# Mutational analysis of a minibinder against tRNA 2-thiouridine synthesizing protein B

The target was tRNA 2-thiouridine synthesizing protein B from *Acinetobacter rudis*, and the starting design was a helical minibinder of 87 residues.

Target sequence: MTSPDKSLYLVQSDYEKTLPILERIETIYSENDSIILMGEAVLHYMNQFLIEKSRIYILESELGLLNEELAPSHIKLLNSSQFADLVLEYNRCITFK

Starting binder sequence: MSEEEEEEEFEEMFLSLFSEASPEERRKFMKVFVKLYLSFFIGVDPGEVDLDVKELFPDFNEEDDEEALKKKFKEAKEKIKKKVLGQ

The predicted pose of the binder on its target:
Amino acid sequence: MTSPDKSLYLVQSDYEKTLPILERIETIYSENDSIILMGEAVLHYMNQFLIEKSRIYILESELGLLNEELAPSHIKLLNSSQFADLVLEYNRCITFK
Amino acid sequence: MSEEEEEEEFEEMFLSLFSEASPEERRKFMKVFVKLYLSFFIGVDPGEVDLDVKELFPDFNEEDDEEALKKKFKEAKEKIKKKVLGQ
Repeated sequence: MTSPDKSLYLVQSDYEKTLPILERIETIYSENDSIILMGEAVLHYMNQFLIEKSRIYILESELGLLNEELAPSHIKLLNSSQFADLVLEYNRCITFK
Repeated sequence: MSEEEEEEEFEEMFLSLFSEASPEERRKFMKVFVKLYLSFFIGVDPGEVDLDVKELFPDFNEEDDEEALKKKFKEAKEKIKKKVLGQ
């Protein structure tokens, strides 16, 4: 049995668009999927859908947007190399703007 | 906002990542660029396309400045469109 496909969601949307996008992702999200929040979408890091997930990522360079000294426990930080490795791990990448 | 402006913003993000990357990391980022460009701008599953990164980026130079890299990204985009869309 081959492993099920898994998806990486890259959310680069404006702040106002991000909530509907997360709601759309919630309807198709499976347990092995991962989400990267980028740009203004980072400001949604405490969304209730995301808090209970283990594969939620933010770029280390954007940590200052969180208005906290440390990322919350559900958020994993990526440097540039880790970002590239994560993207290459997934067969399917879906971008939201 | 036009799709051309979105492609330019995407390219500028990658140029920023490249400028901070080591030479080994730059080769990895070329693979990432191709993968994300296919999925986001072409709309094709990267796993369904047989593209060789070496063919898309034949001459990588550690001394390439930002303008040279931008030209190489533009050339790679045109090669991708030609192979995948027949354009």

The site on the target comprised a helical stretch from Ser80 to Leu88, a loop containing Tyr90 and Asn91, and a strand bearing Cys93 and Thr95, with Leu10, Met38, Leu59 and Lys97 nearby. All structures and binding outcomes described here were computed, and none was measured. Each variant carried one binder mutation and was compared with the parent sequence, meaning the best design up to that point.

## E20A

Glu20, in the binder's first helix, only grazed target Ser80. The E20A mutant was expected to bind about as avidly as the parent sequence. Alanine made no lasting contact, suggesting that the glutamate contributed little, and the mutation was not kept.

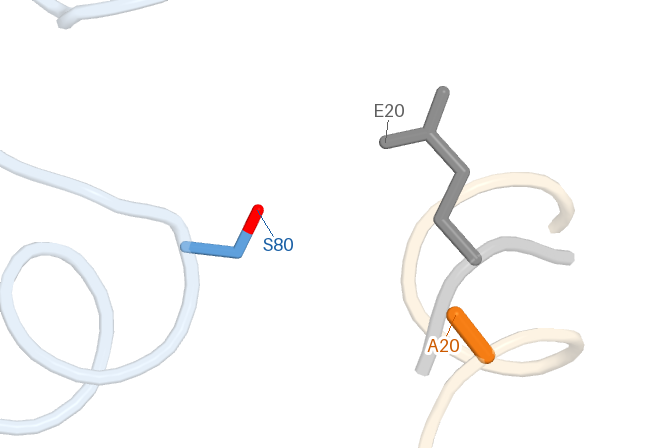
E20A beside target Ser80, with the old side chain in gray, the new one in orange and target residues in blue. Only one of the repeated predictions is pictured each time, with dashes for its possible hydrogen bonds; the text follows the consensus of the predictions, so the two can differ.

## K28A

Lys28, in the binder's second helix, formed a hydrogen bond to target Ser81 and a salt bridge with Asp85 while lying against Ala84 and Leu88. According to the prediction, the K28A variant bound worse than the parent sequence. It could not be placed reliably on the target and was discarded. Alanine probably failed to replace either the lysine's charged tip or its long aliphatic stem.

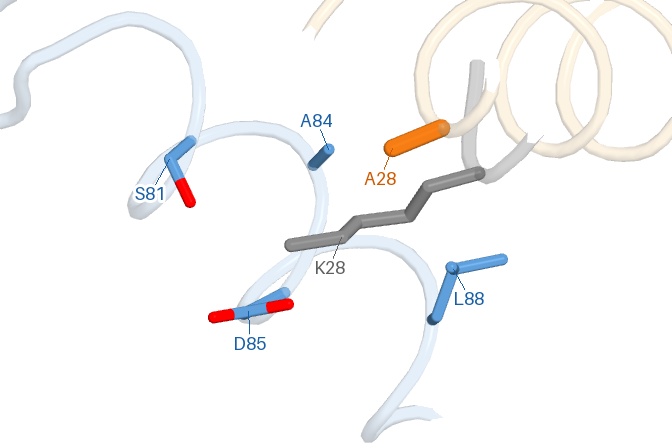
K28A with target Ser81, Ala84, Asp85 and Leu88.

## S39E

Ser39, farther along the second helix, hydrogen-bonded to the backbone of target Cys93. Once S39E was introduced, the target was predicted to be held far more tightly, and this variant became the parent sequence. Glu39 rested against Cys93. Binder Glu9 gained a salt bridge with target Lys97, and binder Lys35 exchanged a hydrogen bond to the backbone of target Val87 for one to that of Asn91. The benefit may therefore have come partly from repositioning other side chains.

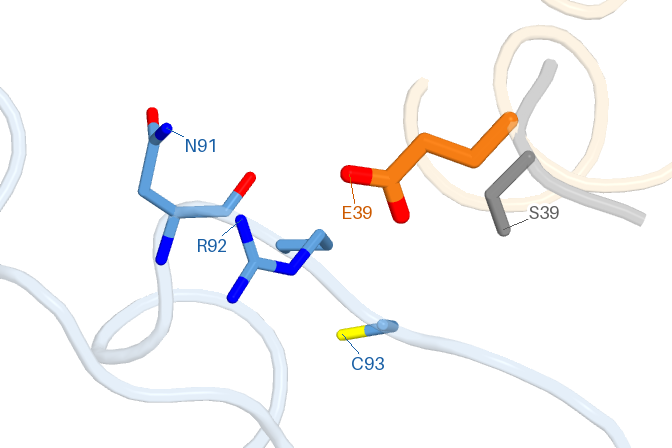
S39E with target Asn91, Arg92 and Cys93.

## D64E

Asp64 lay in a binder loop with no persistent target contact. In the model, D64E rendered the binder neither more nor less sticky toward the target. The glutamate preserved the charge and likewise stayed clear of the interface, and it was not retained.

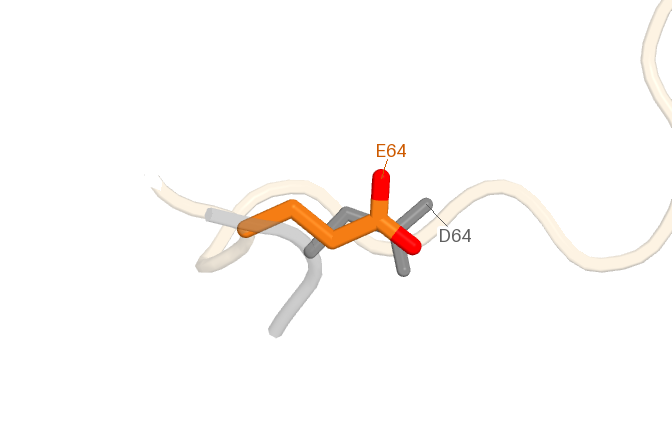
D64E, with no target residue close enough to be drawn.

## S22P

Ser22, in the loop joining the binder's first two helices, had no stable contact with the target. The predicted affinity of the S22P variant came out ahead, making it the new parent sequence. Pro22 did not engage the target either. However, binder Leu17 gained packing against target Leu59 and a backbone hydrogen bond to Ser80, while binder Glu25 gained a hydrogen bond to target Ser81. Proline restricts backbone rotation and may have steadied the turn so that both flanking helices sat better.

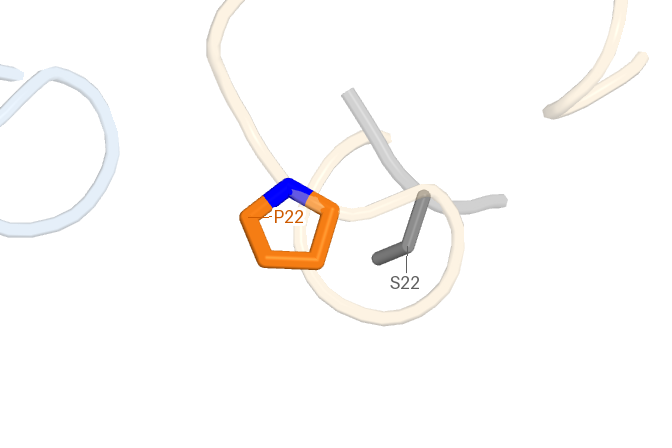
S22P, with no target residue near enough to be shown.

## F29T

Phe29, in the binder's second helix, lay against target Ser80, Ser81 and Ala84. With F29T in place, predicted binding fell sharply, and the mutation was rejected. Thr29 made no lasting contact. Binder Lys28 also lost its packing on target Ser81 and its bond to that residue's backbone, and binder Lys35 left target Cys93. Threonine was probably too small and polar to cover the surface beneath the ring.

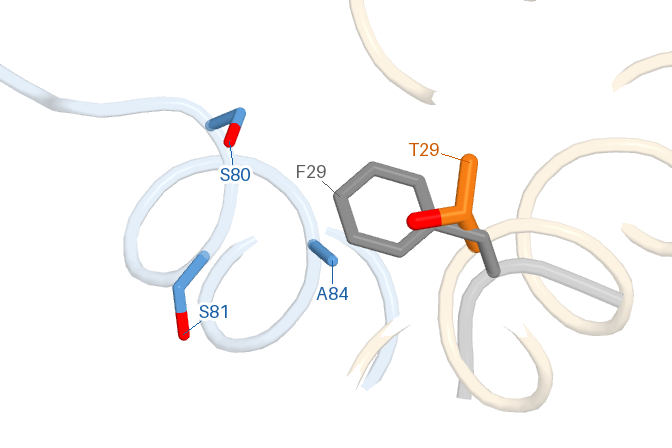
F29T with target Ser80, Ser81 and Ala84.

## K82E

Lys82, in the binder's third helix, did not consistently touch the target. The K82E mutant was expected to bind much as the parent sequence did. Glu82 also stayed out of contact, which probably explained why reversing the charge mattered so little. The lysine was retained.

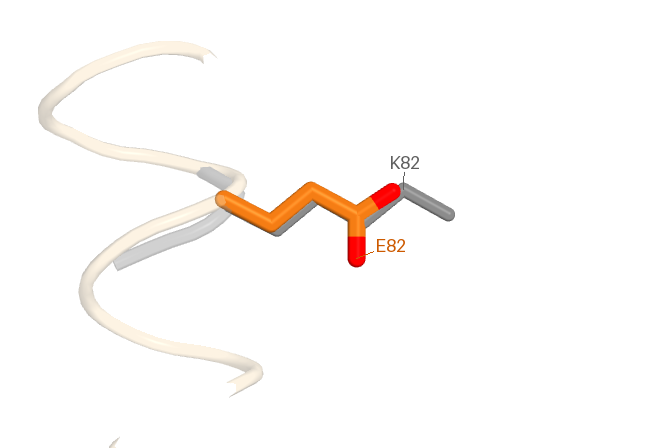
K82E, with no target residue close enough to be drawn.

## L17A

Leu17, in the binder's first helix, packed against target Leu59, Ser80 and Phe83, and its backbone hydrogen-bonded to Ser80. According to the prediction, the L17A variant bound far worse than the parent sequence. No dependable binding arrangement emerged, and the variant was dropped. The leucine appeared to anchor the first helix in a hydrophobic patch that a methyl group could not fill.

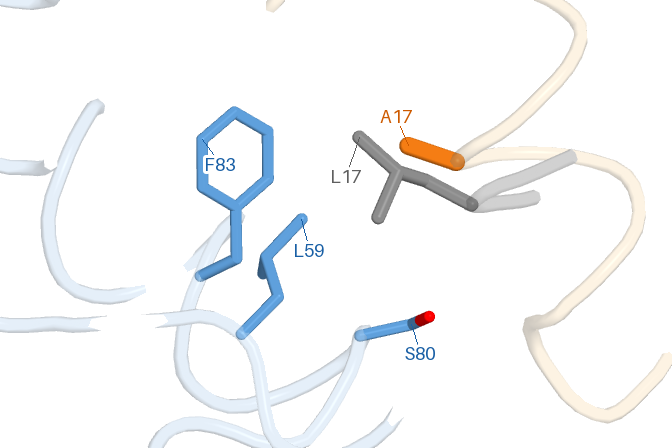
L17A with target Leu59, Ser80 and Phe83.

## V32A

Val32, in the binder's second helix, sat against target Ala84, Val87 and Leu88. With V32A introduced, the model held the target far more weakly, so valine was kept. Ala32 touched the same residues but presumably filled the space between them less completely. Binder Lys35 also lost contact with target Cys93 and shifted its hydrogen bond from the backbone of Asn91 back to that of Val87.

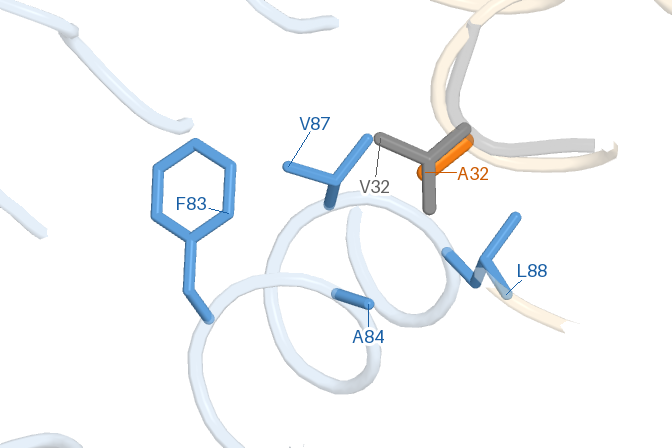
V32A with target Phe83, Ala84, Val87 and Leu88.

## E39S

In the current parent sequence, binder Glu39 both packed against target Cys93 and hydrogen-bonded to its backbone. The E39S reversion rendered the binder much less sticky in the prediction and was not adopted. Serine kept the hydrogen bond but lost the packing, and binder Lys35 again moved from target Asn91 to Val87. Together with S39E, this suggested that glutamate's advantage lay in its greater reach and its influence on Lys35, perhaps through charge attraction one helical turn away.

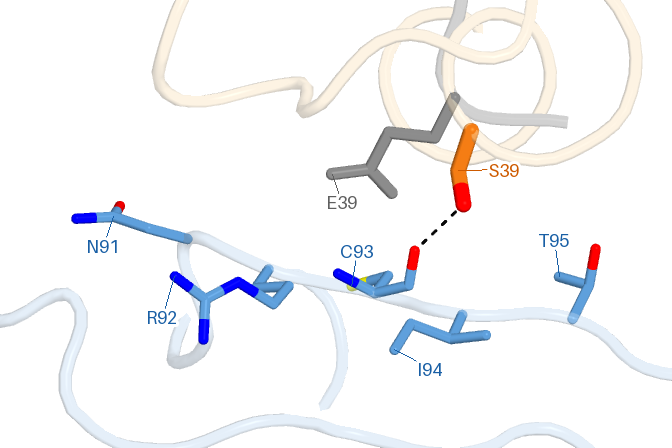
E39S with target Asn91, Arg92, Cys93, Ile94 and Thr95.

## F29Y

F29Y added a hydroxyl to the binder ring that covered target Ser80, Ser81 and Ala84. The variant's computed affinity came out behind that of the parent sequence, which was retained. Tyr29 hydrogen-bonded to the backbone of target Ser80 and packed against Ser80, Phe83 and Ala84. However, binder Leu17 lost its packing on Ser80, and binder Lys28 lost its hydrogen bonding to Ser81 while gaining contact with Leu88. Accommodating the hydroxyl apparently cost the neighbours more than the new bond returned.

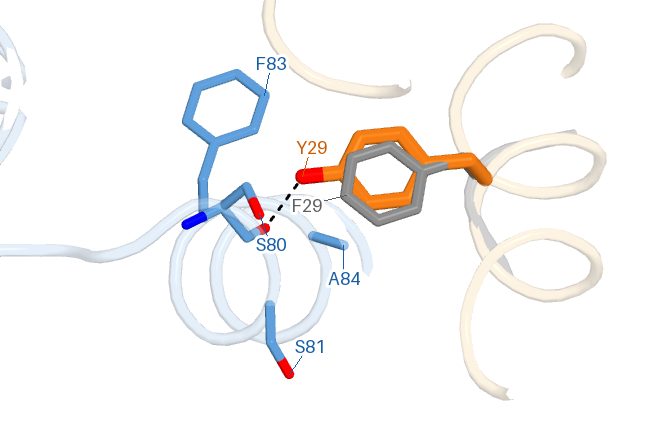
F29Y with target Ser80, Ser81, Phe83 and Ala84.

## E20Q

Binder Glu20 now brushed target Ser61 and Ser80. With E20Q in place, predicted binding stayed roughly level, and the mutation was not carried forward. Gln20 made the same marginal contacts, although binder Lys35 slipped off target Cys93. As with E20A, the negative charge here seemed dispensable.

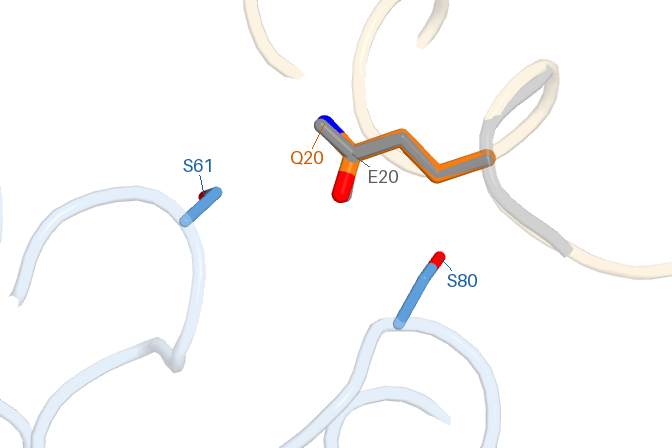
E20Q with target Ser61 and Ser80.

## K35Q

Lys35, in the binder's second helix, lay against target Val87 and Cys93 and hydrogen-bonded to the backbones of Tyr90 and Asn91. The K35Q mutant was expected to bind far less avidly than the parent sequence and was rejected. Gln35 bonded to the backbones of Val87 and Tyr90 but lost both the packing and the link to Asn91. Backbone carbonyls exposed at the end of a helix attract positive charge, so the shorter, neutral amide was probably a poorer partner.

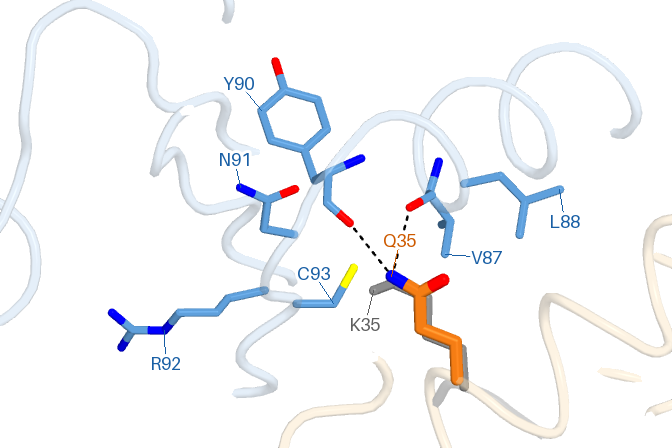
K35Q with target Val87, Leu88, Tyr90, Asn91, Arg92 and Cys93.

## L36F

Binder Leu36, in the same helix, contacted target Leu10, Val87 and Cys93. According to the prediction, the L36F variant bound about as well as the parent sequence, so leucine stayed. Phe36 kept these partners and also reached target Phe83. Binder Phe40 gained target Cys93 and Ile94 but lost Lys97, and binder Lys35 lost Cys93. The patch seemed to accept a larger hydrophobic group, with gains and losses roughly cancelling.

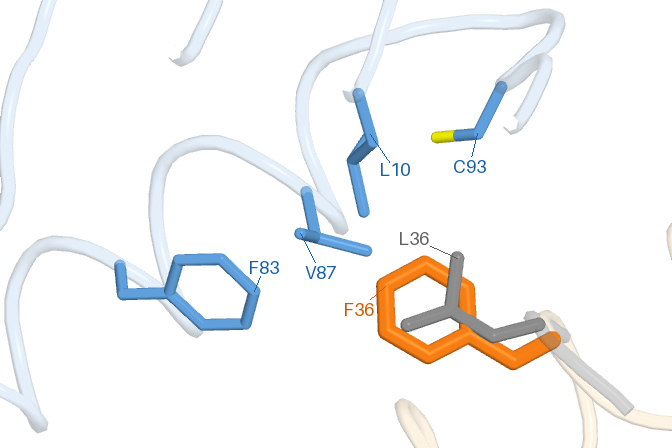
L36F with target Leu10, Phe83, Val87 and Cys93.

## F29H

F29H placed a smaller, polar ring where binder Phe29 met target Ser80, Ser81 and Ala84. With this substitution, the target was predicted to be held much more weakly, and phenylalanine was again retained. His29 hydrogen-bonded to the side chain and backbone of Ser80 but packed only against Ala84. Binder Leu17 lost its packing on Ser80, and binder Lys28 shifted from Ser81 toward Leu88. Taken with threonine and tyrosine, this implied that the position favoured a large, wholly nonpolar ring despite the nearby serines.

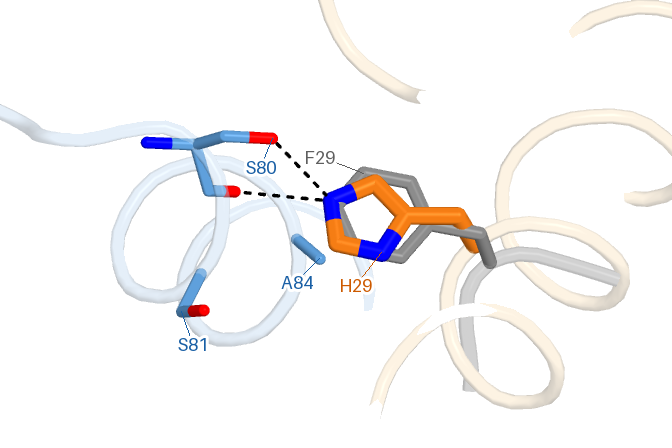
F29H with target Ser80, Ser81 and Ala84.

## F40A

Phe40, toward the end of the binder's second helix, rested on target Thr95 and Lys97. In the model, F40A left the binder about as sticky as before, and it was not kept. Ala40 only skimmed Thr95, and binder Lys35 lost contact with target Cys93. The ring thus appeared to contribute little at this polar edge of the site.

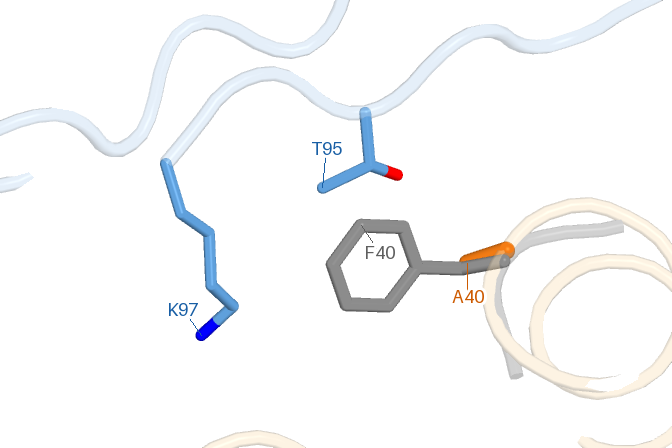
F40A with target Thr95 and Lys97.

## F40R

F40R replaced the same binder ring, lying over target Thr95 and Lys97, with a long, positively charged side chain. Its predicted affinity came out ahead, and the variant became the parent sequence. Arg40 kept both contacts, while binder Lys35 again lost target Cys93. The contacts did not explain the gain, particularly as the arginine lay close to the like charge of Lys97.

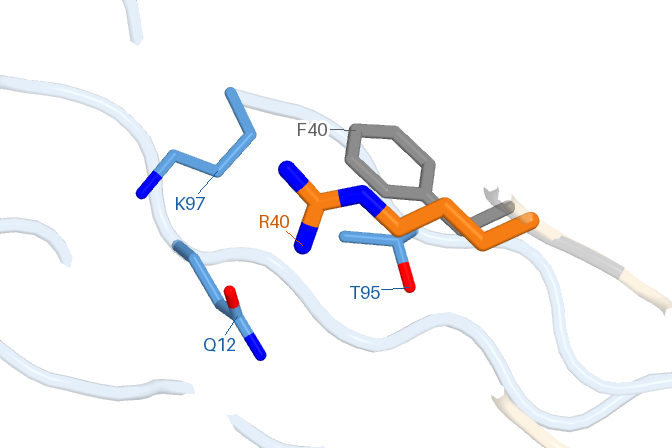
F40R with target Gln12, Thr95 and Lys97.

## A21T

Ala21, in the loop after the binder's first helix, made only glancing contact with target Ser80. With A21T in place, computed binding stayed about level, so alanine was retained. Thr21 formed a hydrogen bond to Ser80, but binder Phe29 lost its packing on target Ser81. That loss, or competition from water, may have offset the new bond.

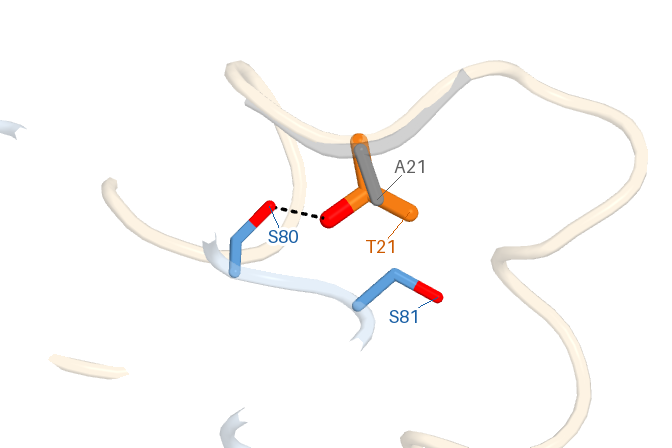
A21T with target Ser80 and Ser81.

## G47K

Gly47, in a binder loop beyond the second helix, had no sustained target contact. The G47K mutant was expected to bind about as avidly as the parent sequence and was not adopted. Lys47 just reached target Asn91, probably too lightly to matter.

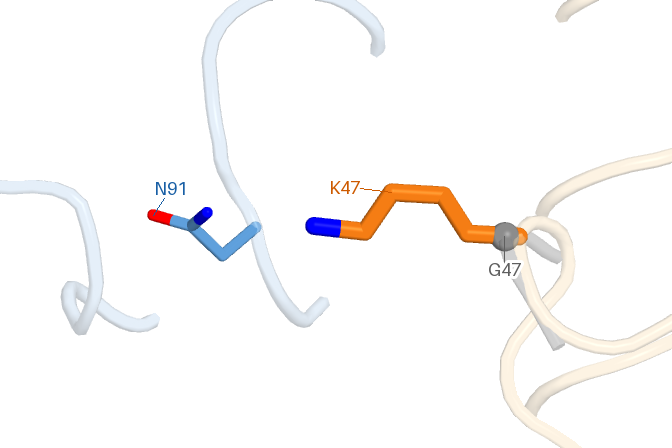
G47K with target Asn91.

## The design carrying S22P, S39E and F40R

The best design combined S22P, S39E and F40R. It was predicted to bind far better than the starting design, and its interface was modelled with confidence.

Final binder sequence: MSEEEEEEEFEEMFLSLFSEAPPEERRKFMKVFVKLYLERFIGVDPGEVDLDVKELFPDFNEEDDEEALKKKFKEAKEKIKKKVLGQ

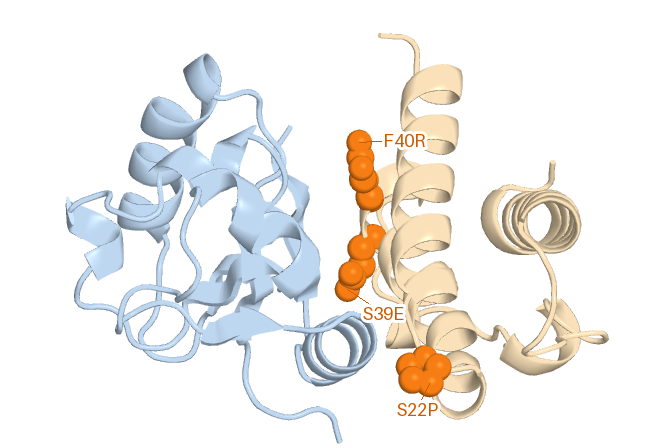
The final complex, with the target in pale blue, the binder in pale orange and the side chains that differ from the start as orange spheres.

The predictions favoured a hydrophobic core of binder Leu17 against target Leu59 and Phe83, binder Phe29 over target Ser80, Ser81 and Ala84, and binder Val32 among target Ala84, Val87 and Leu88. Binder position 36 accepted either leucine or phenylalanine. Around this core, they favoured long, charged binder side chains: Lys28 facing target Ser81 and Asp85, Lys35 reaching the backbones of target Tyr90 and Asn91, and Glu39 against target Cys93. Proline was preferred at binder position 22, apparently for structural reasons, and arginine at position 40, for reasons that remained unclear.

The predictions argued against shortening binder residues 17, 28, 32 or 39, replacing Lys35 with a neutral amide, or introducing polar groups at position 29, even when these formed new hydrogen bonds. The mutations tried at binder positions 20, 21, 47, 64 and 82, on or beyond the margin of the interface, offered no predicted advantage.